# Fitting a two-helix minibinder to a Naegleria peptidylprolyl isomerase

How do you cover a surface that is greasy and polar at once? This site on a peptidylprolyl isomerase from Naegleria mixes aromatic rings and prolines with charged side chains and exposed backbone. A binder has to bury the nonpolar parts while giving partners to any polar groups it takes away from water.

Target sequence: MLVNDFASTPLTTTQIVIQREGNGRIPKKGDYITIHYRSRVDGQLHDFDDTWLIKKPYTFKVGERKVIDGWDIAFLSGHLREGTKAELYIPFSEAYYEKGAPPYVPARTNLKYQIEVLQVSDHRCVIL

Starting minibinder, 63 residues: QEEEEEEEIERYAKLHQKMMEFFARRAPSKDDEEDDEEYEKFAKLFHEMRERIRYRLLKKKLQ

Predicted structure:
Amino acid sequence: MLVNDFASTPLTTTQIVIQREGNGRIPKKGDYITIHYRSRVDGQLHDFDDTWLIKKPYTFKVGERKVIDGWDIAFLSGHLREGTKAELYIPFSEAYYEKGAPPYVPARTNLKYQIEVLQVSDHRCVIL
Amino acid sequence: QEEEEEEEIERYAKLHQKMMEFFARRAPSKDDEEDDEEYEKFAKLFHEMRERIRYRLLKKKLQ
């Protein structure tokens, strides 16, 4: 029996667990970041978003509130440079709050992400 | 057949982008009934499309 640390420990700020250190550009506000990711609701066994499955990475402009707060916090931390693989543990207060995002995410639910940072660029759609 | 799957994935990707930006705009202090209704419409469409694509892709993987 595994207890999800998310569920058993108060999570107040987004936490990053580095699995593989990247060697590329460190993201800064306004950069375009392209990632593969899988997302999981705390306590669930199945991912609700999976970009690897659909073979379509996701690109967003960081620090511009184009994604949930936890993503902006994580990618602006300086720890997620291009080439990094990591897990993100995001409290509901930095994600979908009291309402959640039914049917995927219940109210007041923490999230876990597996990510791989494919590209960090200061302009859109550049793969070098 | 394959063209239809690719088209559906592209529509999903566009909807996915809109969903992500919608959720990012939905701040914790916004508890407006109008936002809830708009959210529900968005979530339902997104969920139906995602589940159809996911089911199809997983089914192909099992074959």
């Amino acid at each position: 029996m595994l207890v999800n640390d998310f569920a058993s420990t108060p999570l107040t700020t987004t936490q990053i667990v580095i699995q593989r250190e990247g060697n590329g550009r460190i993201p800064k506000k306004g950069d375009y970041i392209t990632i593969h990711y899988r997302s999981r609701v705390d306590g669930q066994l199945h991912d609700f978003d999976d970009t690897w499955l659909i073979k379509k990475p996701y690109t967003f402009k960081v620090g511009e509130r184009k994604v949930i707060d936890g993503w902006d916090i994580a990618f602006l931390s300086g720890h997620l440079r291009e080439g990094t693989k990591a897990e993100l543990y995001i409290p509901f207060s930095e994600a979908y709050y009291e309402k959640g995002a039914p049917p995927y995410v219940p109210a007041r639910t923490n999230l876990k992400y597996q990510i791989e940072v494919l590209q960090v660029s200061d302009h859109r759609c550049v793969i070098l | 057949q394959e063209e239809e799957e690719e088209e559906e994935i592209e529509r999903y990707a566009k909807l996915h982008q809109k969903m992500m930006e919608f959720f990012a705009r939905r701040a914790p202090s916004k508890d407006d009934e109008e936002d809830d209704e708009e959210y529900e419409k968005f979530a339902k469409l997104f969920h139906e499309m995602r589940e159809r694509i996911r089911y199809r892709l997983l089914k192909k993987k099992l074959q």

Every structure and binding effect here is computed rather than measured. Each step makes one or more swaps in the parent, the best design so far, and is judged against it. Target residues are always marked as such; all others belong to the binder.

## Helix 1 and the neighboring face of helix 2

Step 1. Does M20F/D31S/L57M compromise binding?

Result: Yes, predicted binding is compromised, and the parent stays. In the parent, M20 on helix 1 rests against target Y58 and W71, L57 on helix 2 meets target L53 and I54, and loop residue D31 has no lasting partner. The variant cannot be placed reliably, and no single swap can be blamed.

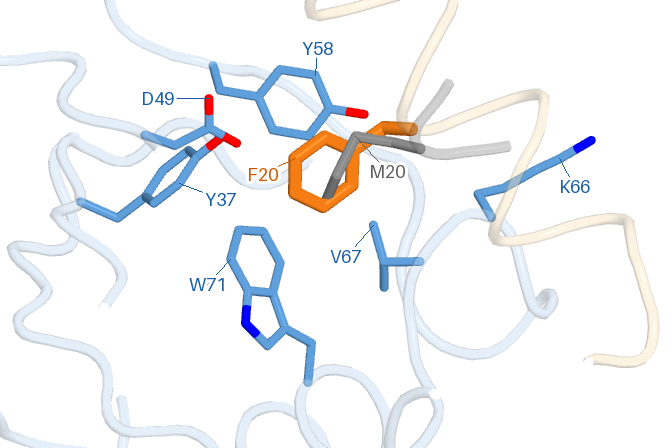
M20F near target Y37, D49, Y58, K66, V67 and W71, with the old side chain gray, the new one orange and target residues blue. In every panel, a dashed line is a polar contact in that particular model; the text follows the consensus of the predictions, so the two can differ.

Step 2. Is A24I a good idea or a bad idea for binding?

Result: A bad idea; predicted binding drops, so alanine stays. A24 on helix 1 sits against target K66 and V67. A branched isoleucine may not fit there, though the variant's placement is too uncertain to tell.

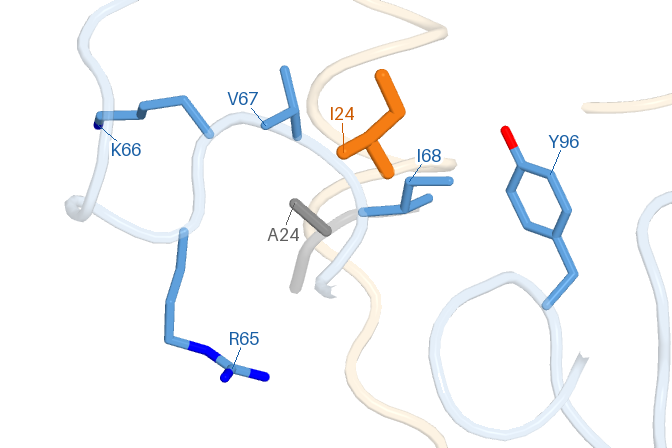
A24I, overlaid on the parent's pose, with target R65, K66, V67, I68 and Y96.

Step 3. What does E21P do to binding?

Result: It weakens predicted binding and is dropped. E21 only grazes target K66, so there is little contact to lose. The variant has no trustworthy pose, plausibly because proline, which lacks a backbone NH, disturbs helix 1.

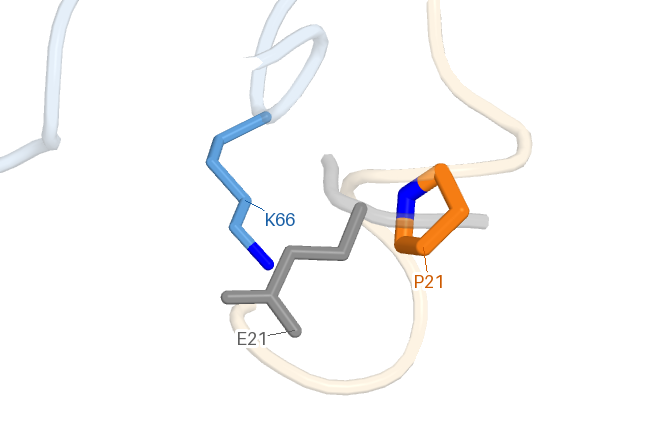
E21P, overlaid on the parent's pose, with target K66.

Step 4. Is it true that F46Y would leave binding unaffected?

Result: Yes, essentially unaffected in the prediction, and the parent stays. Either ring on helix 2 lies against target Y104. The added hydroxyl hydrogen-bonds to target D49, while D36 loses its packing against target K99.

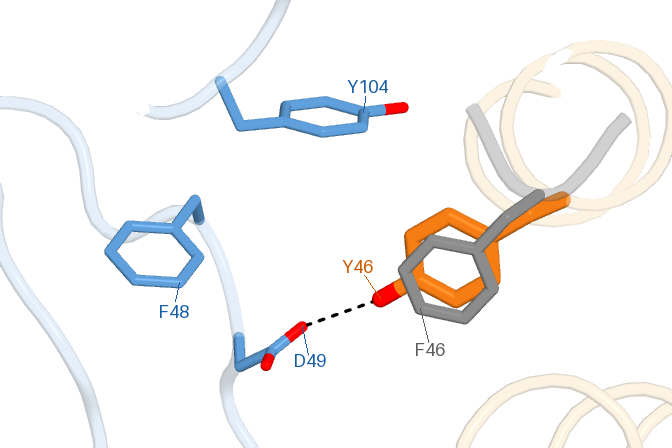
F46Y with target F48, D49 and Y104.

Step 5. Does M20V/R26Y/P28R compromise binding?

Result: It doesn't; predicted binding is far stronger, and this becomes the parent. All three swaps lie in helix 1. V20 keeps target Y58 but gives up target W71. Y26 stays against target K99 without arginine's like charge, and a backbone hydrogen bond to that lysine replaces a bond to target G100.

Where P28 leaned on target Y97, R28 hydrogen-bonds to the backbone of target R65 and V67 and forms a salt bridge with target D69, despite the positive target R65 close by. Farther off, E6 and I9 pick up target K56. Better charge matching is a plausible reason for the gain, but the credit belongs to the swaps together.

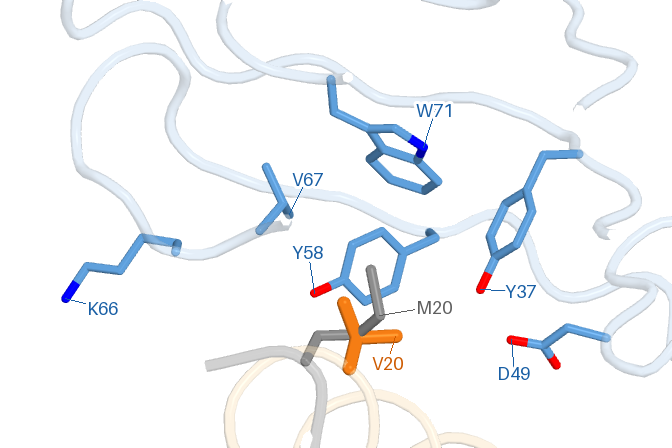
M20V with target Y37, D49, Y58, K66, V67 and W71.

Step 6. H16N/V20Y/L57M: good idea or bad idea?

Result: Neither, really. Modelled binding holds steady, and the parent stays. Y20 reaches target V67 and W71 and hydrogen-bonds to target Y113. N16 keeps histidine's bond to target Y37 but loses target D49 and Y58, while M57 keeps leucine's partners. Gains and losses may cancel, and position 20 evidently can hold a large ring in this setting.

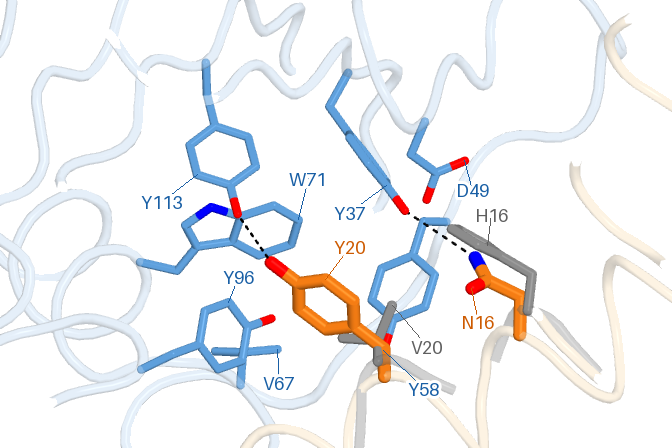
V20Y and H16N with target Y37, D49, Y58, V67, W71, Y96 and Y113.

## Around the connecting loop and along helix 2

Step 7. What does S29E do to binding?

Result: Nothing notable; computed binding holds steady, so serine stays. In the loop, S29 only brushes target K99, whereas E29 makes a backbone hydrogen bond to it. The new negative charge forms no salt bridge.

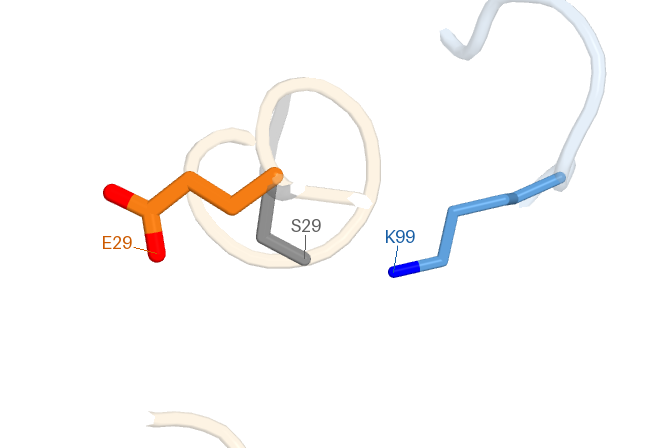
S29E with target K99.

Step 8. Would E40F leave binding unaffected?

Result: Yes, predicted binding is about the same, and the swap is not kept. E40 on helix 2 has no regular partner, while F40 meets target P102. R50 gains a salt bridge to target D49 but loses its bond to the backbone of target D47. An added contact need not be a net gain.

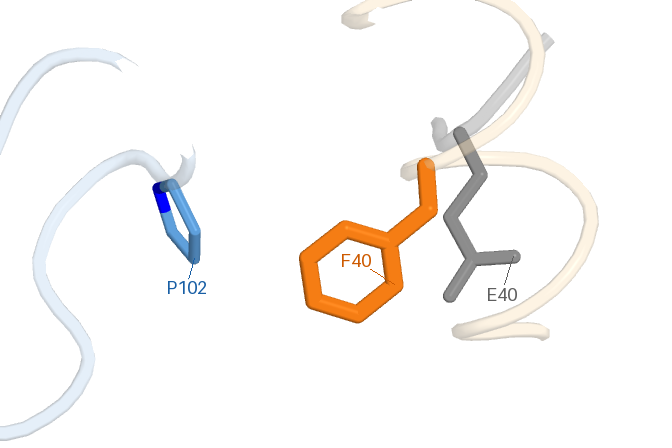
E40F with target P102.

Step 9. Does A27Q/S29Q/R50L compromise binding?

Result: Yes, severely in the prediction, so the parent stays. There, A27 near the end of helix 1 nestles against target Y96, S29 skims target K99, and R50 on helix 2 hydrogen-bonds to the backbone of target D47 and F48. Leucine's side chain cannot make those bonds, and Q27 may be crowded, but the variant has no dependable pose and the effects cannot be separated.

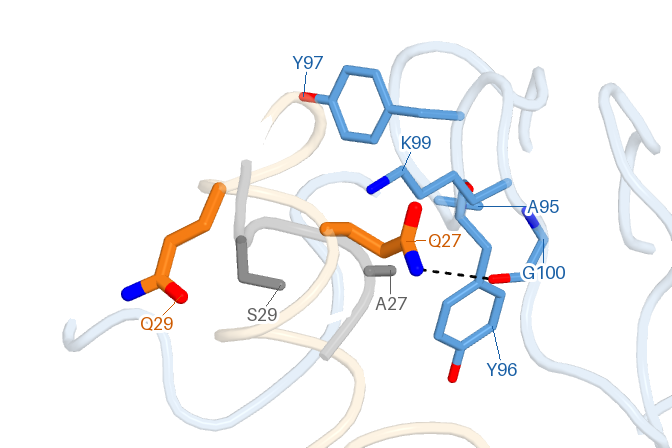
A27Q and S29Q with target A95, Y96, Y97, K99 and G100.

## Across the target's strands

Step 10. Is H16R a good idea or a bad idea?

Result: A good idea; predicted affinity rises, and this becomes the parent. H16 on helix 1 hydrogen-bonds to target Y37 and D49. The longer arginine instead bonds to the backbone of target K56 and P57 and lies along target K56 and Y58, while Y12 takes up a bond to target D49. Its guanidinium, rich in hydrogen-bond donors, probably suits those backbone carbonyls.

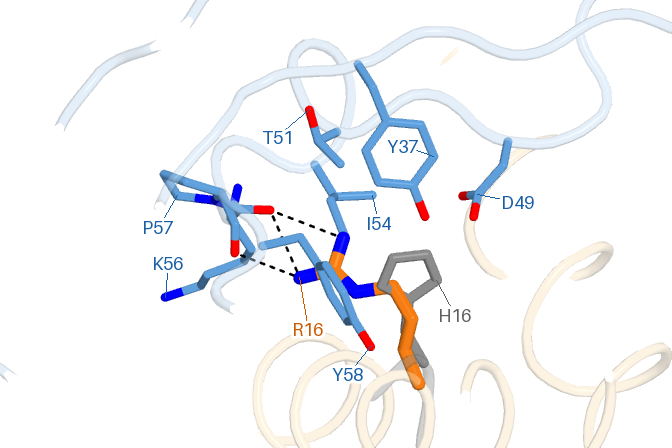
H16R with target Y37, D49, T51, I54, K56, P57 and Y58.

Step 11. What does Q17E/Y39S/R54N do to binding?

Result: It weakens modelled binding and is dropped. On helix 1, E17 stays against target Y58 but loses glutamine's bond to the backbone of target T59. On helix 2, S39 gives up most of tyrosine's contact with target A101 and P102, and N54 hardly reaches target L53, on which arginine rests. Any of these losses could matter.

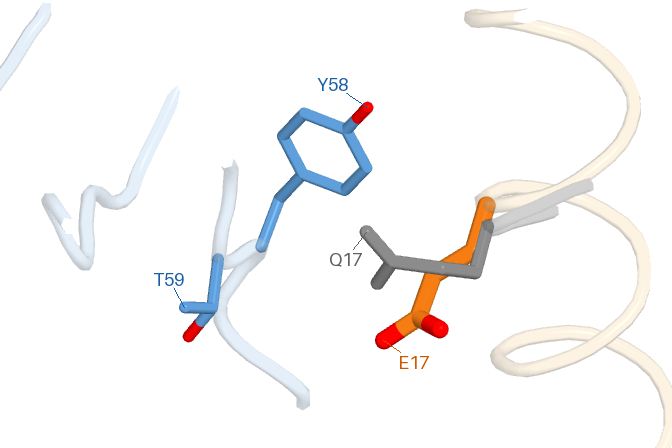
Q17E with target Y58 and T59.

Step 12. Is it true that R50L alone would leave binding unaffected?

Result: No, binding is expected to drop, so arginine stays. In this parent, R50 bonds to the backbone of target F48, pairs with target D49 and leans on target Y104. Leucine merely grazes target F48. R16 takes over the salt bridge to target D49, which apparently does not make up for the lost reach and polarity.

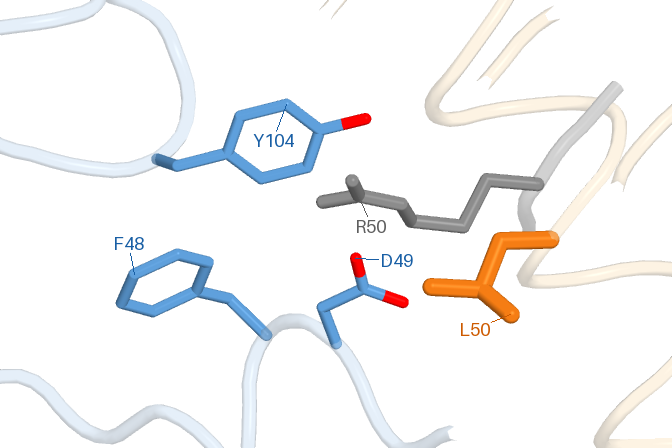
R50L with target F48, D49 and Y104.

## The target's proline-rich loop and the helix across the site

Step 13. Does F23M compromise binding?

Result: It doesn't; predicted binding strengthens, and this becomes the parent. M23 on helix 1 keeps phenylalanine's contacts with target Y96 and Y104 and adds target A101. Y26 also settles onto target A101 and P102, and D36 forms a salt bridge with target K99. Flexible methionine may let this target loop fit more closely than a rigid ring does.

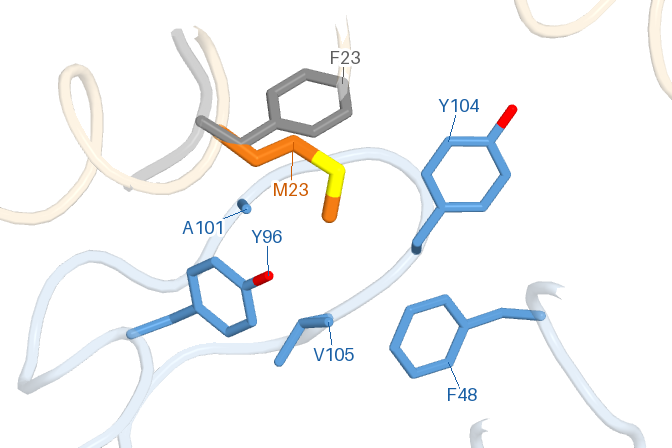
F23M with target F48, Y96, A101, Y104 and V105.

Step 14. F46Y on this parent: good idea or bad idea?

Result: Neither; computed binding holds steady, and phenylalanine stays. Both rings meet target Y104, and this time the hydroxyl finds no target partner. R16 loses some packing and M23 slips off target Y104, at no evident cost.

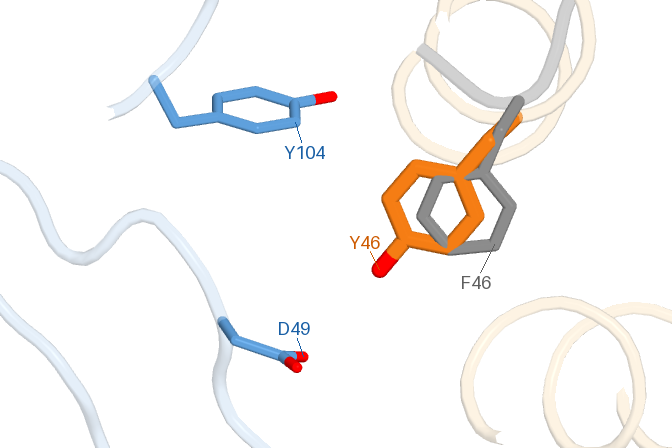
F46Y with target D49 and Y104.

Step 15. What does Y39I do to binding?

Result: It weakens predicted binding and is dropped. Y39 rests on target P102 and hydrogen-bonds to its backbone, whereas isoleucine makes no lasting contact, probably because it is shorter and has no polar tip. Y26 also loses target A101.

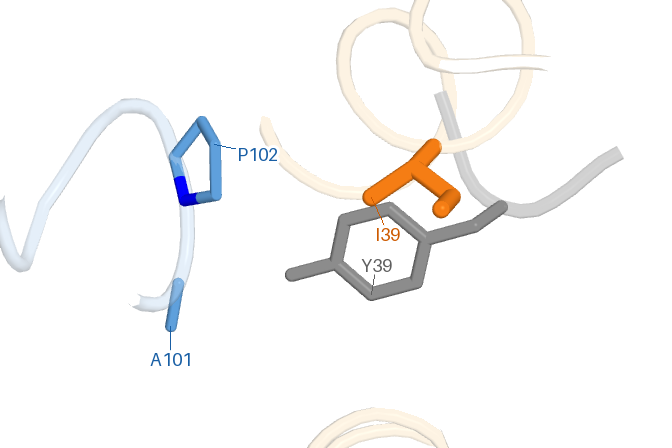
Y39I with target A101 and P102.

Step 16. Would L57W leave binding unaffected?

Result: No, modelled binding falls, so leucine stays. L57 touches both L53 and I54 on a target helix, while tryptophan holds only target L53. I9 picks up target I54, and R16 loses target Y58. The broad indole may fit this patch less well than a slimmer side chain.

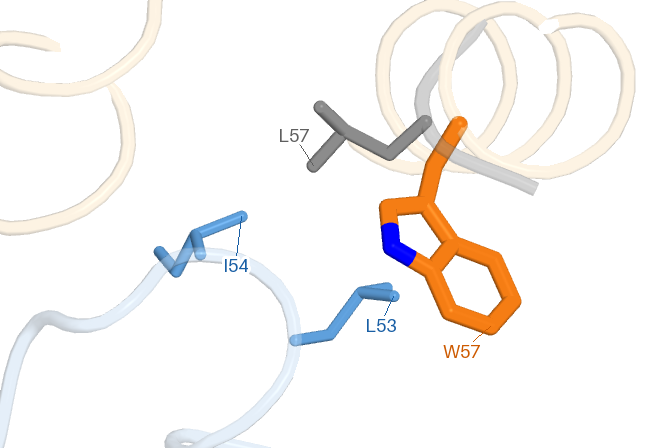
L57W with target L53 and I54.

Step 17. Does Y39P compromise binding?

Result: Yes, predicted binding is far weaker, and the parent stays. Proline loses tyrosine's hold on target P102, and Y26 comes away from target A101 and P102. Proline may also distort helix 2.

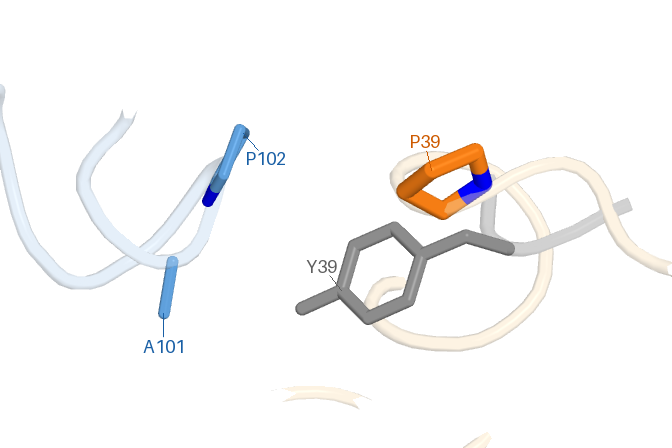
Y39P with target A101 and P102.

Step 18. Is E21Q/S29N/L58F a good idea or a bad idea?

Result: A bad idea; computed binding drops, and none of the swaps is kept. Q21 sits more firmly against target K66, but N29 keeps only the backbone part of serine's hydrogen bonding to target K99. F58 on helix 2 loses leucine's faint touch on target L53. R16 and Q17 also lose contacts with target Y58, leaving the cause unclear.

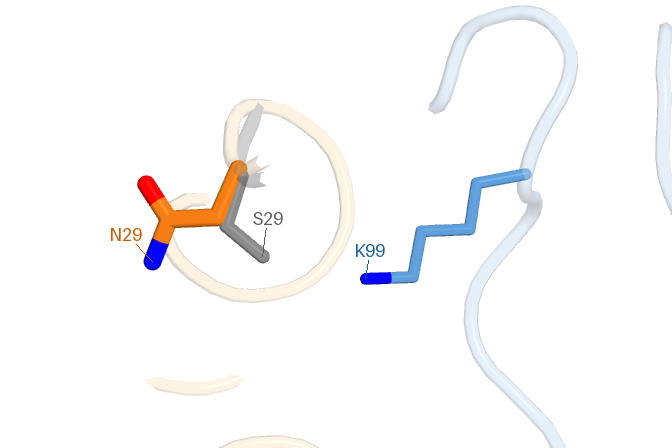
S29N with target K99.

Step 19. What does Y39Q do to binding?

Result: It greatly weakens predicted binding, so tyrosine stays. Glutamine still rests on target P102 and bonds to its backbone, so its own contacts do not explain the drop. As with proline, Y26 loses target A101 and P102, suggesting that the ring at 39 helps support the surrounding packing.

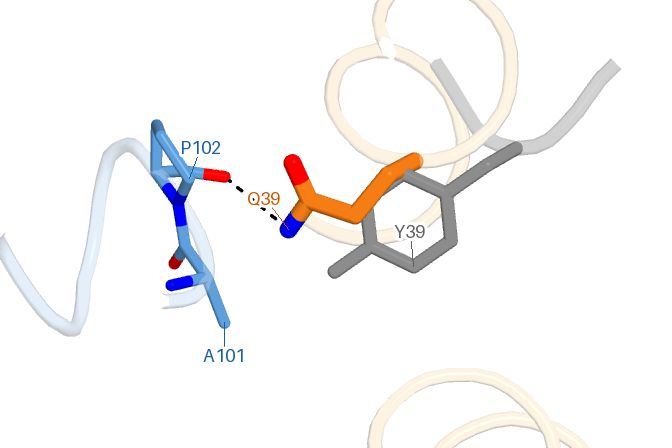
Y39Q with target A101 and P102.

## The whole interface

The best design carries H16R/M20V/F23M/R26Y/P28R, from steps 5, 10 and 13. It is predicted to bind far better than the start, with a confidently modelled interface.

Final sequence: QEEEEEEEIERYAKLRQKMVEFMARYARSKDDEEDDEEYEKFAKLFHEMRERIRYRLLKKKLQ

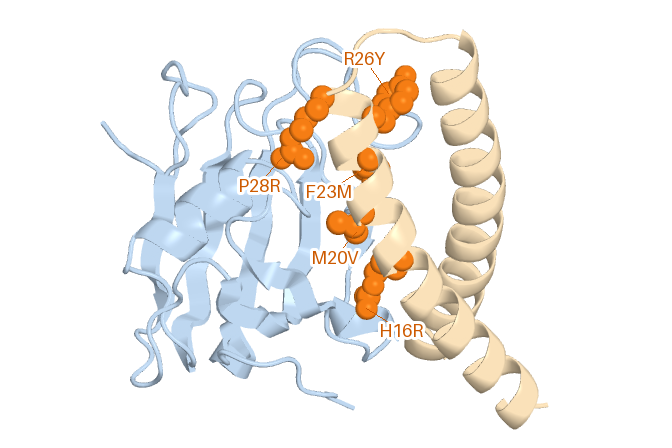
The final complex, with the target pale blue, the binder pale orange and side chains that differ from the start as orange spheres.

So what does this target want? Along helix 1, the predictions favor a long hydrogen-bond donor at 16 for the backbone of target K56 and P57, flexible methionine at 23 among target Y96, A101 and Y104, and small alanine at 24 against target V67. V20, Y26 and R28 are favored as a set, meeting target Y58, the proline-rich loop and target D69 respectively. Acidic residues pair with the target's K56 and K99, though none of these is tested alone.

On helix 2, the predictions favor tyrosine at 39 against target P102, arginine at 50 for the backbone around target F48, and a modest aliphatic side chain at 57 across target L53 and I54. Phenylalanine and tyrosine serve about equally at 46.

They disfavor proline at helical positions 21 and 39, the added bulk of isoleucine at 24 or tryptophan at 57, leucine at 50, and every tested replacement of Y39, even one that keeps its direct contacts.